The binder, an antibody Fv, covered a surface of strands, helix and adjoining loops on a DUF4245 domain-containing protein from Mycobacteriaceae.

Target sequence: MSSRIGYLAPSGKYLSLTQSNADEAALVASIKPESYASGTQDVDGVTWVVYESSDPEPVWTTKLSGPAQVAITGAGGTDEYRTLASATQKQSPLPIKRP

Starting Fv: VH: QVQLVQSGAEVKKPGSSVKVSCKASGYNFVLYAIHWVRQAPGQGLEWMGEILLVFDKIDYNQRFKGRVTITADESTSTAYMELSSLRSEDTAVYYCARNDIEAGYGLGIWGQGTLVTVSS VL: DIVMTQTPLSLSVTPGQPASISCRSSQSLVASDGYTLLHWYLQKPGQSPQLLIYEASNRASGVPDRFSGSGSGTDFTLKISRVEAEDVGVYYCMQSVEYPYTFGQGTKLEIK

Co-folded model of the target and the binder:
């Protein structure tokens, strides 16, 4: 189960934020199939795992409290990913739709 | 729970300005856009603009060109809409609204509305 | 601006009977990511609008299953399978595909 917010970033590029009760691998695979963990980004002391694939748009993911997995992806620049990540970390998990 | 609570009704003279507030609670204010929609008496709905703080992004309906200013104060989780050079046709109920979690831009959460009456 | 045209503008329905409201847009409402950004709202007398249907066919939380949305591209329909007294009000379609976001003129539903 997941919820999604889309953003038109200042660069004019699209970003999305997804929250899910799935584990990291399942959430990332639902966004970008056949991706692999390629590294990390530290955002204000929180580690985000970076996933890459043949698609040039990486997926950044971390687990927030209340064990919600979150993911960011899209065509925005690294600074826009970091901006969205920083804001996401400061709040309780987004509501998740129930079936 | 998610709420949007607006400031009270106002009566204004033509040529003046009005500033309506919309206080948000129960969610991460920075991550969701606040939209402004108005409705003249007996008429339909008209989108005025939006503000999205995470990216410092503000978008306006150009029919209000230069008369509408949308701002927000993150520390109080409050958005504002200011309409200047008021005319009688600006008499309307002004709503703030926020998108639903699944709809992208579908407006699932609405304030109670603020009646602005412009008369001499 | 995308023009949204609703028909009929007024509808009088016997309780228990179906109702159907059409919304037509001046251009496609399919966004570049493939979502159809057409939404339906109900404004009951004296109330703020409430979201009924988002992205053409999805019911918002708490909306009874007698409400359904359909259509694609430029032609959309809201259906109520059995109208109840609580369904009175004005129905609006809205597009969120491009700025400015625009609404249809509204369809007033009454019980006769």
């Amino acid at each position: 189960m997941s919820s999604r917010i889309g953003y038109l970033a200042p660069s004019g590029k699209y970003l999305s934020l997804t929250q899910s009760n799935a584990d990291e691998a399942a959430l990332v695979a639902s966004i970008k199939p056949e991706s692999y963990a390629s590294g990390t980004q530290d955002v204000d002391g929180v580690t985000w795992v970076v996933y890459e694939s043949s698609d040039p748009e990486p997926v950044w993911t971390t687990k927030l409290s209340g064990p919600a997995q979150v993911a960011i992806t899209g065509a925005g620049g690294t600074d826009e990913y970091r901006t969205l990540a920083s804001a996401t970390q400061k709040q309780s998990p987004l509501p998740i739709k129930r079936p | 729970q998610v709420q949007l609570v607006q400031s009270g009704a106002e009566v204004k003279k033509p040529g003046s300005s009005v500033k309506v507030s919309c206080k948000a609670s129960g969610y991460n204010f920075v991550l969701y856009a606040i939209h402004w929609v108005r409705q003249a008496p007996g008429q339909g709905l008209e989108w005025m603009g939006e503000i999205l703080l995470v990216f410092d992004k503000i978008d306006y309906n150009q029919r209000f060109k230069g008369r509408v200013t949308i701002t927000a104060d993150e520390s109080t989780s409050t958005a504002y809409m200011e309409l200047s050079s008021l005319r009688s046709e600006d008499t309307a109920v002004y709503y703030c609204a926020r998108n639903d979690i699944e709809a992208g831009y579908g407006l699932g959460i609405w304030g109670q509305g603020t009646l602005v009456t412009v008369s001499s | 601006d995308i023009v949204m045209t609703q028909t009929p503008l007024s509808l009088s329905v016997t309780p228990g009977q179906p109702a159907s409201i059409s919304c037509r847009s001046s251009q496609s409402l399919v966004a570049s990511d493939g979502y159809t950004l057409l939404h339906w709202y109900l404004q009951k007398p004296g109330q703020s609008p409430q979201l009924l249907i988002y992205e053409a066919s999805n019911r918002a939380s708490g909306v009874p299953d007698r409400f359904s949305g359909s259509g694609s591209g430029t032609d959309f329909t809201l259906k109520i399978s059995r109208v109840e007294a609580e369904d009175v009000g004005v129905y609006y379609c809205m597009q969120s595909v491009e700025y400015p976001y625009t609404f249809g003129q509204g369809t007033k539903l009454e019980i006769k």

The structures and binding effects described here were computed rather than measured, and are at best plausible estimates. Residues are numbered sequentially along each chain, with binder residues marked heavy or light. Each round made swaps in the incumbent, the best design up to that point, and swaps were carried forward only where stated.

## Round 1: heavy I101L

Heavy I101, in CDR-H3, lay against target S3 and P95. Swapping it for leucine left predicted binding about the same. The leucine kept target S3 and exchanged P95 for I5, apparently an even trade.

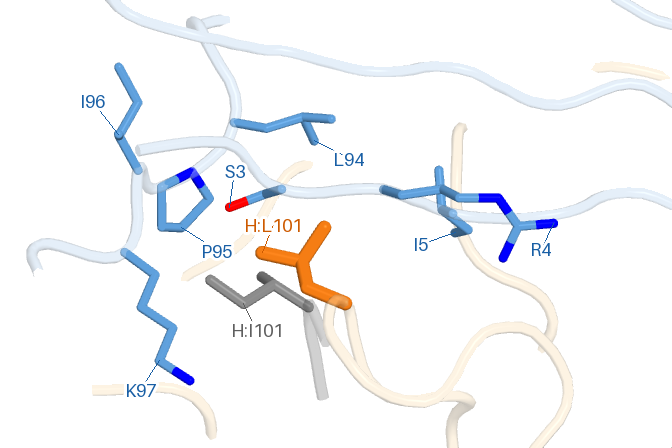
Heavy I101L near target S3, I5 and P95, with the old side chain gray, the new one orange and target residues blue. Each close-up shows one of several predicted models, with close polar atoms joined by dashes; some don't hold up in repeat predictions, and the text doesn't count them.

## Round 2: heavy L52H and K57F

These CDR-H2 swaps replaced heavy L52, which rested on target Y7, and heavy K57, which grazed target L8. Predicted affinity decreased sharply. The variant could not be placed reliably on the target, and neither swap could be blamed alone.

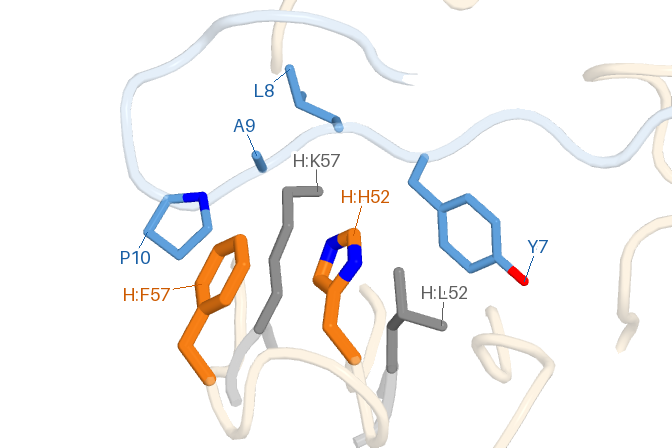
Heavy L52H and K57F beside target Y7, L8, A9 and P10.

## Round 3: heavy F55L and I101T

Leucine replaced heavy F55, a CDR-H2 residue nestled among target Y7, A9, P10, E80 and T83, while threonine replaced heavy I101 beside target S3 and P95. Predicted binding was far weaker. No dependable model of the complex emerged, and the two effects could not be separated.

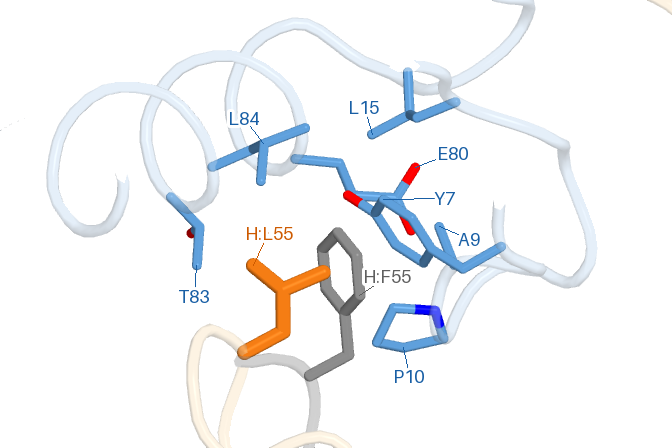
Heavy F55L among target Y7, A9, P10, E80 and T83.

## Round 4: heavy F55G

Glycine removed the heavy F55 ring that bridged the target's Y7 strand and T83 helix. This swap alone greatly decreased predicted affinity. The binding geometry became uncertain, suggesting that the ring had served as an anchor.

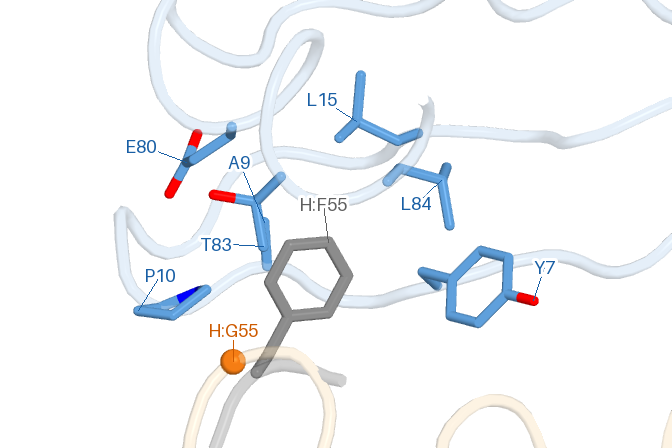
Heavy F55G, laid onto the earlier design's pose, near target Y7, P10 and T83.

## Round 5: heavy F55I

Isoleucine offered a branched hydrophobic side chain where heavy F55 met target Y7, P10 and their neighbours. Predicted binding was much weaker, with no convincing bound arrangement. Hydrophobicity alone seemed unable to replace a flat ring.

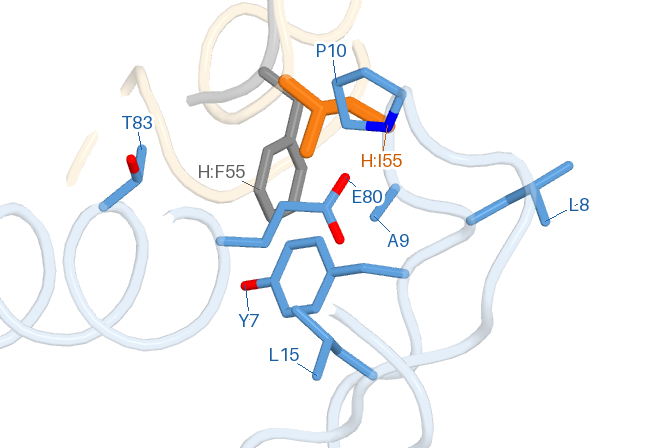
Heavy F55I near target Y7, A9, P10 and E80.

## Round 6: heavy I101D

Aspartate put a negative charge where heavy I101 had touched target S3 and P95. Predicted affinity increased, and the variant became the incumbent. The aspartate only brushed target S3, R4, I5, L94 and P95, so packing did not explain the gain. Its charge may have suited the nearby basic residues, target R4 and K97.

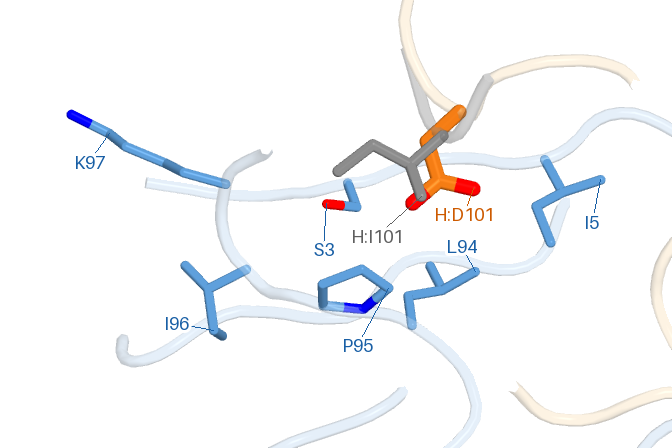
Heavy I101D near target S3, P95 and K97.

## Round 7: heavy F29H

Heavy F29, in CDR-H1, had no persistent contact with the target. With histidine there, predicted binding was essentially unchanged. Heavy H29 and L31 both reached target Q91, and heavy Y105 met target Y7, but these additions brought no evident benefit.

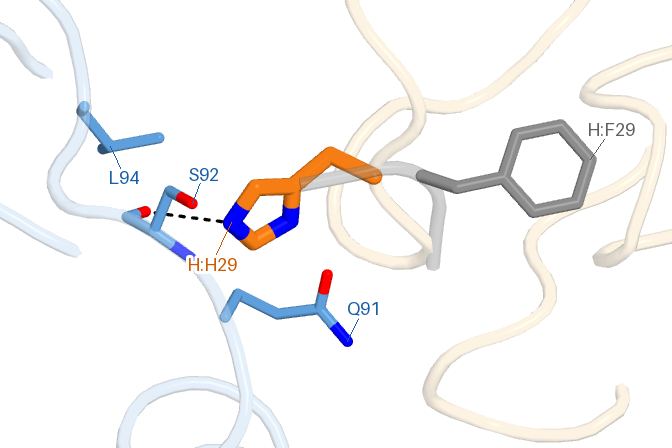
Heavy F29H beside target Q91, S92 and L94.

## Round 8: heavy Y32A

Alanine truncated heavy Y32, which leaned on target I5 and L94. Predicted affinity held roughly steady. The alanine lost both contacts, but heavy D101 settled against target I5, heavy L31 met target Q91, and heavy G104 formed a main-chain hydrogen bond with target R4. These adjustments may have compensated for the missing ring.

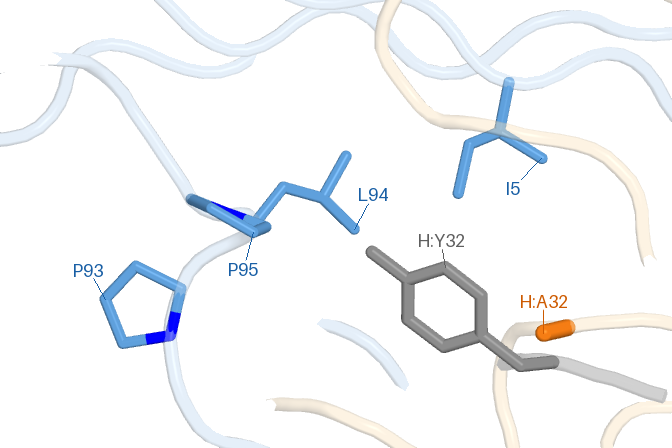
Heavy Y32A beside target I5 and L94.

## Round 9: heavy Y32K

Lysine took the place of heavy Y32 against target I5 and L94. The result was far weaker predicted binding. The lysine retained only target I5, while heavy L31 gained target Q91. Because alanine had been tolerated, the likely cost was placing a positive charge against a hydrophobic patch.

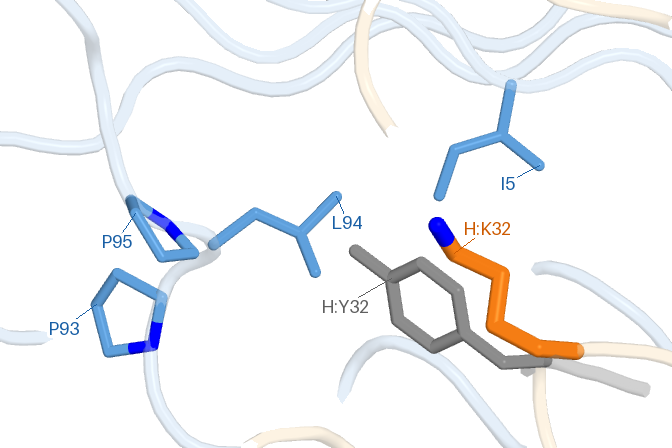
Heavy Y32K near target I5, L94 and P95.

## Round 10: heavy F55K

Lysine was next placed at heavy F55, whose contacts included target Y7, P10 and the acidic E80. Predicted affinity decreased steeply, and the complex could not be modelled with confidence. Any attraction to target E80 apparently failed to repay the loss of the ring.

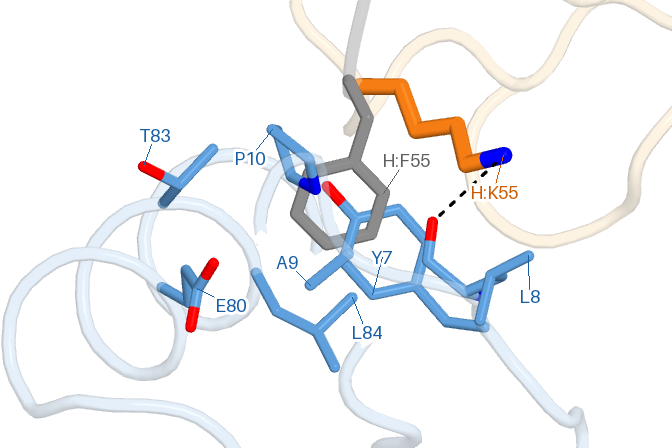
Heavy F55K near target Y7, P10 and E80.

## Round 11: heavy F29Y and Y32F

Heavy F29, which lacked a stable target contact, gained a hydroxyl, while heavy Y32, on target I5 and L94, lost one. Predicted binding was comparable to the incumbent's. Heavy F32 preserved that packing, suggesting the hydroxyl was dispensable, and heavy Y29 skimmed target Q91. Elsewhere, heavy N28 hydrogen-bonded to the target S92 backbone, and heavy L31 and Y105 met target Q91 and Y7, respectively.

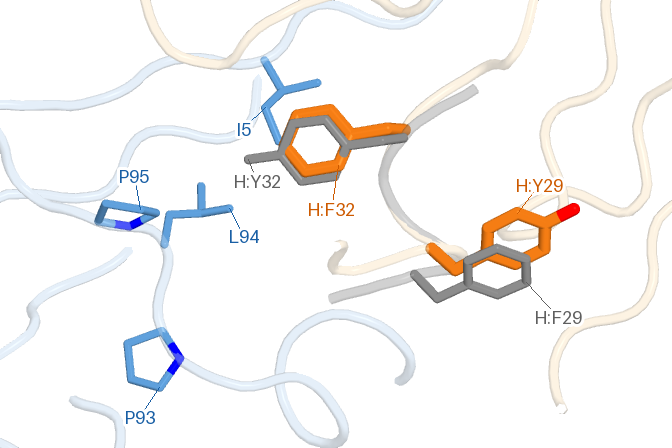
Heavy F29Y and Y32F with target I5, P93, L94 and P95.

## Round 12: heavy I109V

Valine shortened heavy I109, a CDR-H3 residue with no lasting hold on the target. There was little change in predicted affinity. The valine did not engage the target either, which probably explained the indifference.

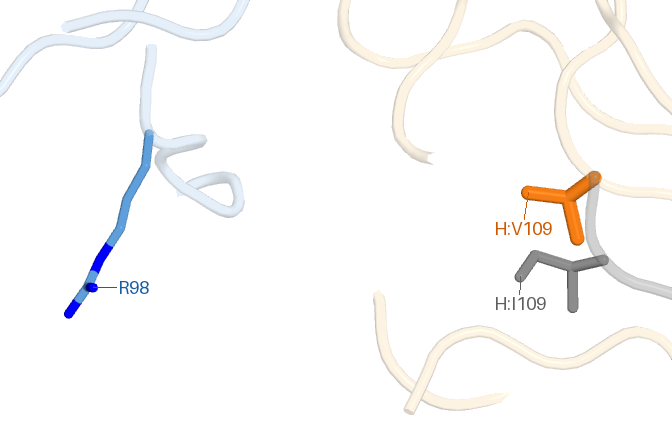
Heavy I109V with target R98.

## Round 13: heavy F55M

Flexible methionine replaced heavy F55 between target Y7, P10 and the helix. Predicted binding became much weaker. No trustworthy placement was obtained, consistent with a site that preferred a broad, rigid ring to a pliable chain.

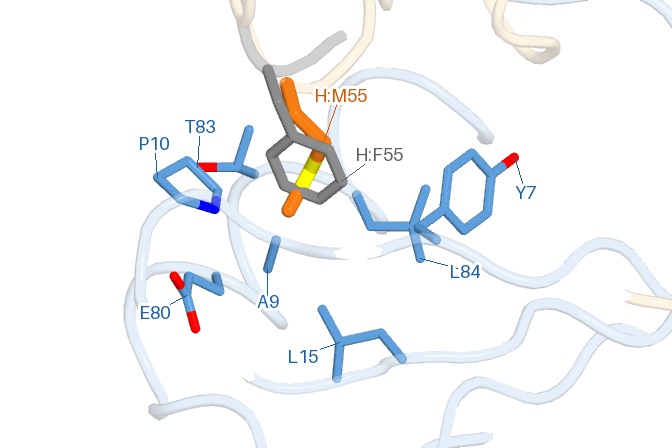
Heavy F55M among target Y7, P10, T83 and L84.

## Round 14: heavy A103G and light Y35F

Glycine replaced heavy A103, which had no regular target partner, and phenylalanine replaced light Y35, by then only grazing target R4. Predicted binding was stronger, and both swaps entered the incumbent. Heavy G103 made a backbone hydrogen bond to target R4, light F35 packed against the same arginine, and heavy F55 extended its contacts to target L84. Glycine's flexibility may have let CDR-H3 sit closer, but neither swap could be credited separately.

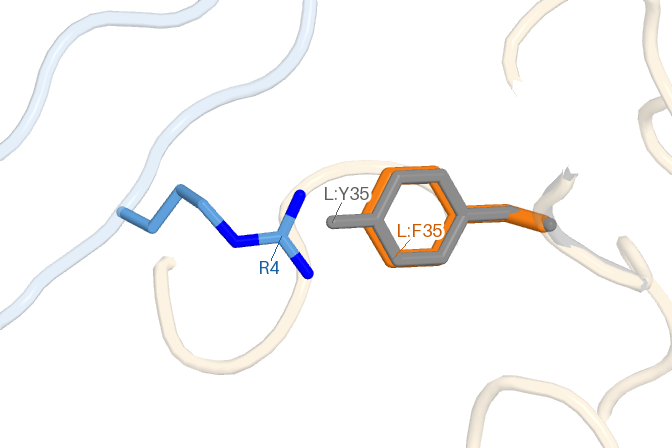
Light Y35F beside target R4, with the old binder laid onto the new pose.

## Round 15: light D33N

Light D33, in CDR-L1, rested on target Y14, and asparagine removed its charge while preserving its size. An increase in predicted affinity made this the new incumbent. The contact persisted, and backbone hydrogen bonding appeared between heavy G104 and target G6, along with a bond from heavy Y105 to the target L15 backbone. A neutral amide was plausibly easier to bury against the ring, allowing CDR-H3 to settle.

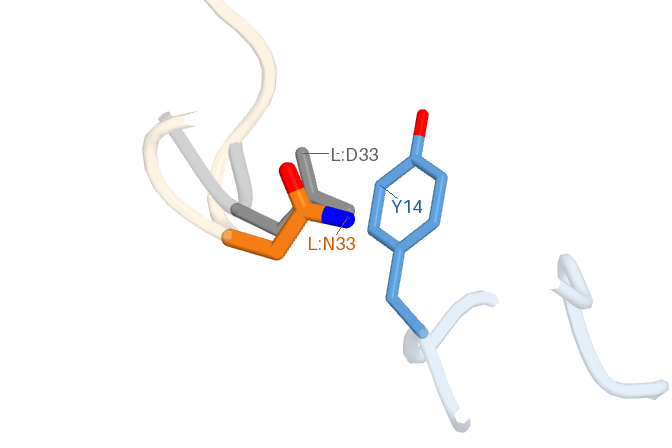
Light D33N beside target Y14.

## Round 16: heavy F55L

Leucine, this time alone, replaced heavy F55 against target Y7, A9, P10, E80, T83 and L84. Predicted affinity decreased greatly. The leucine held target Y7, A9 and P10 but missed the helix, and heavy V54 lost target T83. New packing of heavy K57 against target L8 and P10 did not compensate. The ring's value therefore seemed to lie in spanning strand and helix.

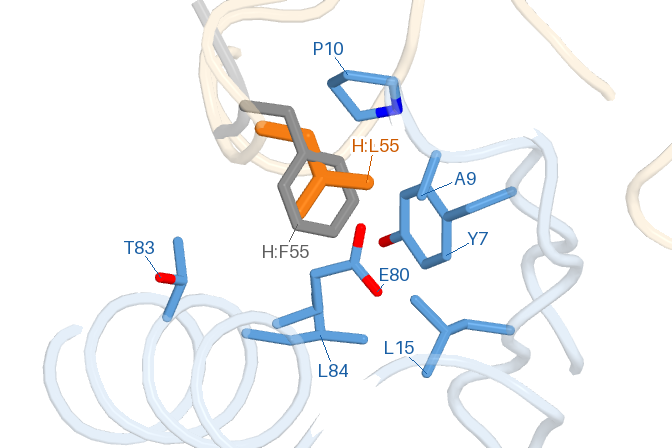
Heavy F55L with target Y7, A9, P10, E80, T83 and L84.

## Round 17: light S32G

Glycine replaced light S32, at the fringe of target Y14. Predicted binding stayed much as it was. The contact remained marginal, suggesting that the serine side chain had contributed little.

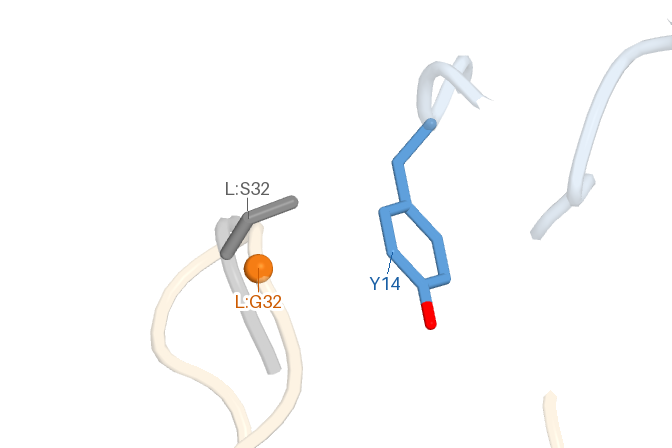
Light S32G near target Y14.

## Round 18: light N33Y

Tyrosine introduced a large ring where light N33 met target Y14. Predicted binding was weaker. The tyrosine still touched target Y14, but light A31 no longer did, and the hydrogen bonds gained by heavy G104 and Y105 in round 15 disappeared. The extra bulk probably disturbed the seating of neighbouring loops.

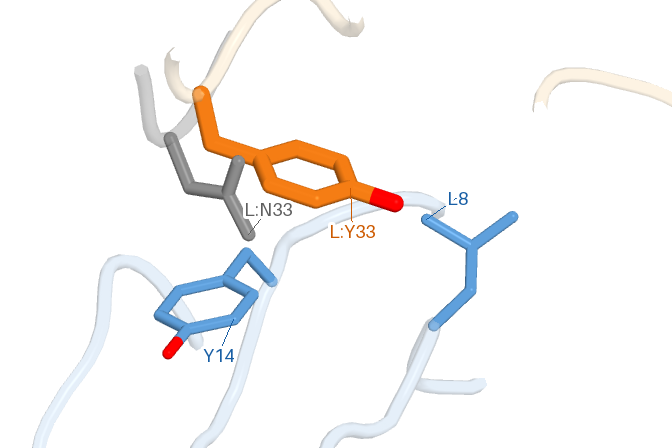
Light N33Y beside target L8 and Y14.

## The best design and the target's preferences

The best design was that of round 15, carrying heavy I101D and A103G with light D33N and Y35F. Its predicted binding was far stronger than that of the starting Fv, and its interface was modelled with confidence.

Final Fv: VH: QVQLVQSGAEVKKPGSSVKVSCKASGYNFVLYAIHWVRQAPGQGLEWMGEILLVFDKIDYNQRFKGRVTITADESTSTAYMELSSLRSEDTAVYYCARNDDEGGYGLGIWGQGTLVTVSS VL: DIVMTQTPLSLSVTPGQPASISCRSSQSLVASNGFTLLHWYLQKPGQSPQLLIYEASNRASGVPDRFSGSGSGTDFTLKISRVEAEDVGVYYCMQSVEYPYTFGQGTKLEIK

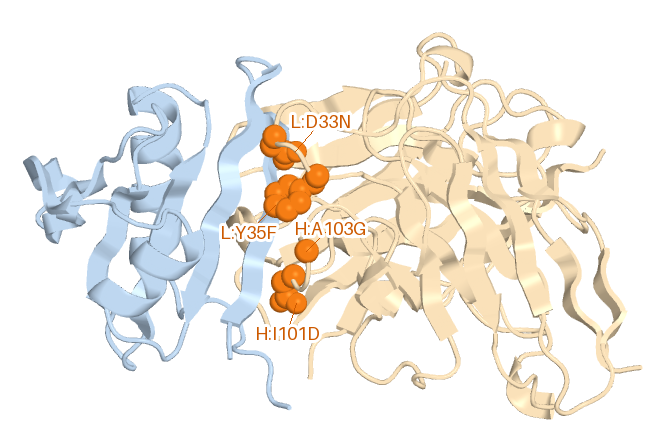
The whole final complex, with the target pale blue, the binder pale orange and side chains differing from the start as orange spheres.

Above all, the predictions favored phenylalanine at heavy 55, bridging strand and helix, with hydrophobic heavy L31, L52 and V54 packed nearby. In CDR-H3 they favored aspartate at heavy 101, which in the final model formed a salt bridge with target K97 and a main-chain hydrogen bond with target R4. Heavy G103, G104 and Y105 continued the hydrogen bonding along the target's strands.

On the light chain, the preferred design placed a compact, neutral asparagine at position 33 against target Y14. Target R4 was held by light F35, tested only together with heavy G103, and by a salt bridge from light E55.

Heavy 29, heavy 109 and light 32 tolerated the swaps tried, and heavy 32 accepted alanine or phenylalanine. The predictions argued against lysine at heavy 32, aspartate or bulky tyrosine at light 33, the pairing of heavy L52H with K57F, and every tested replacement of heavy F55.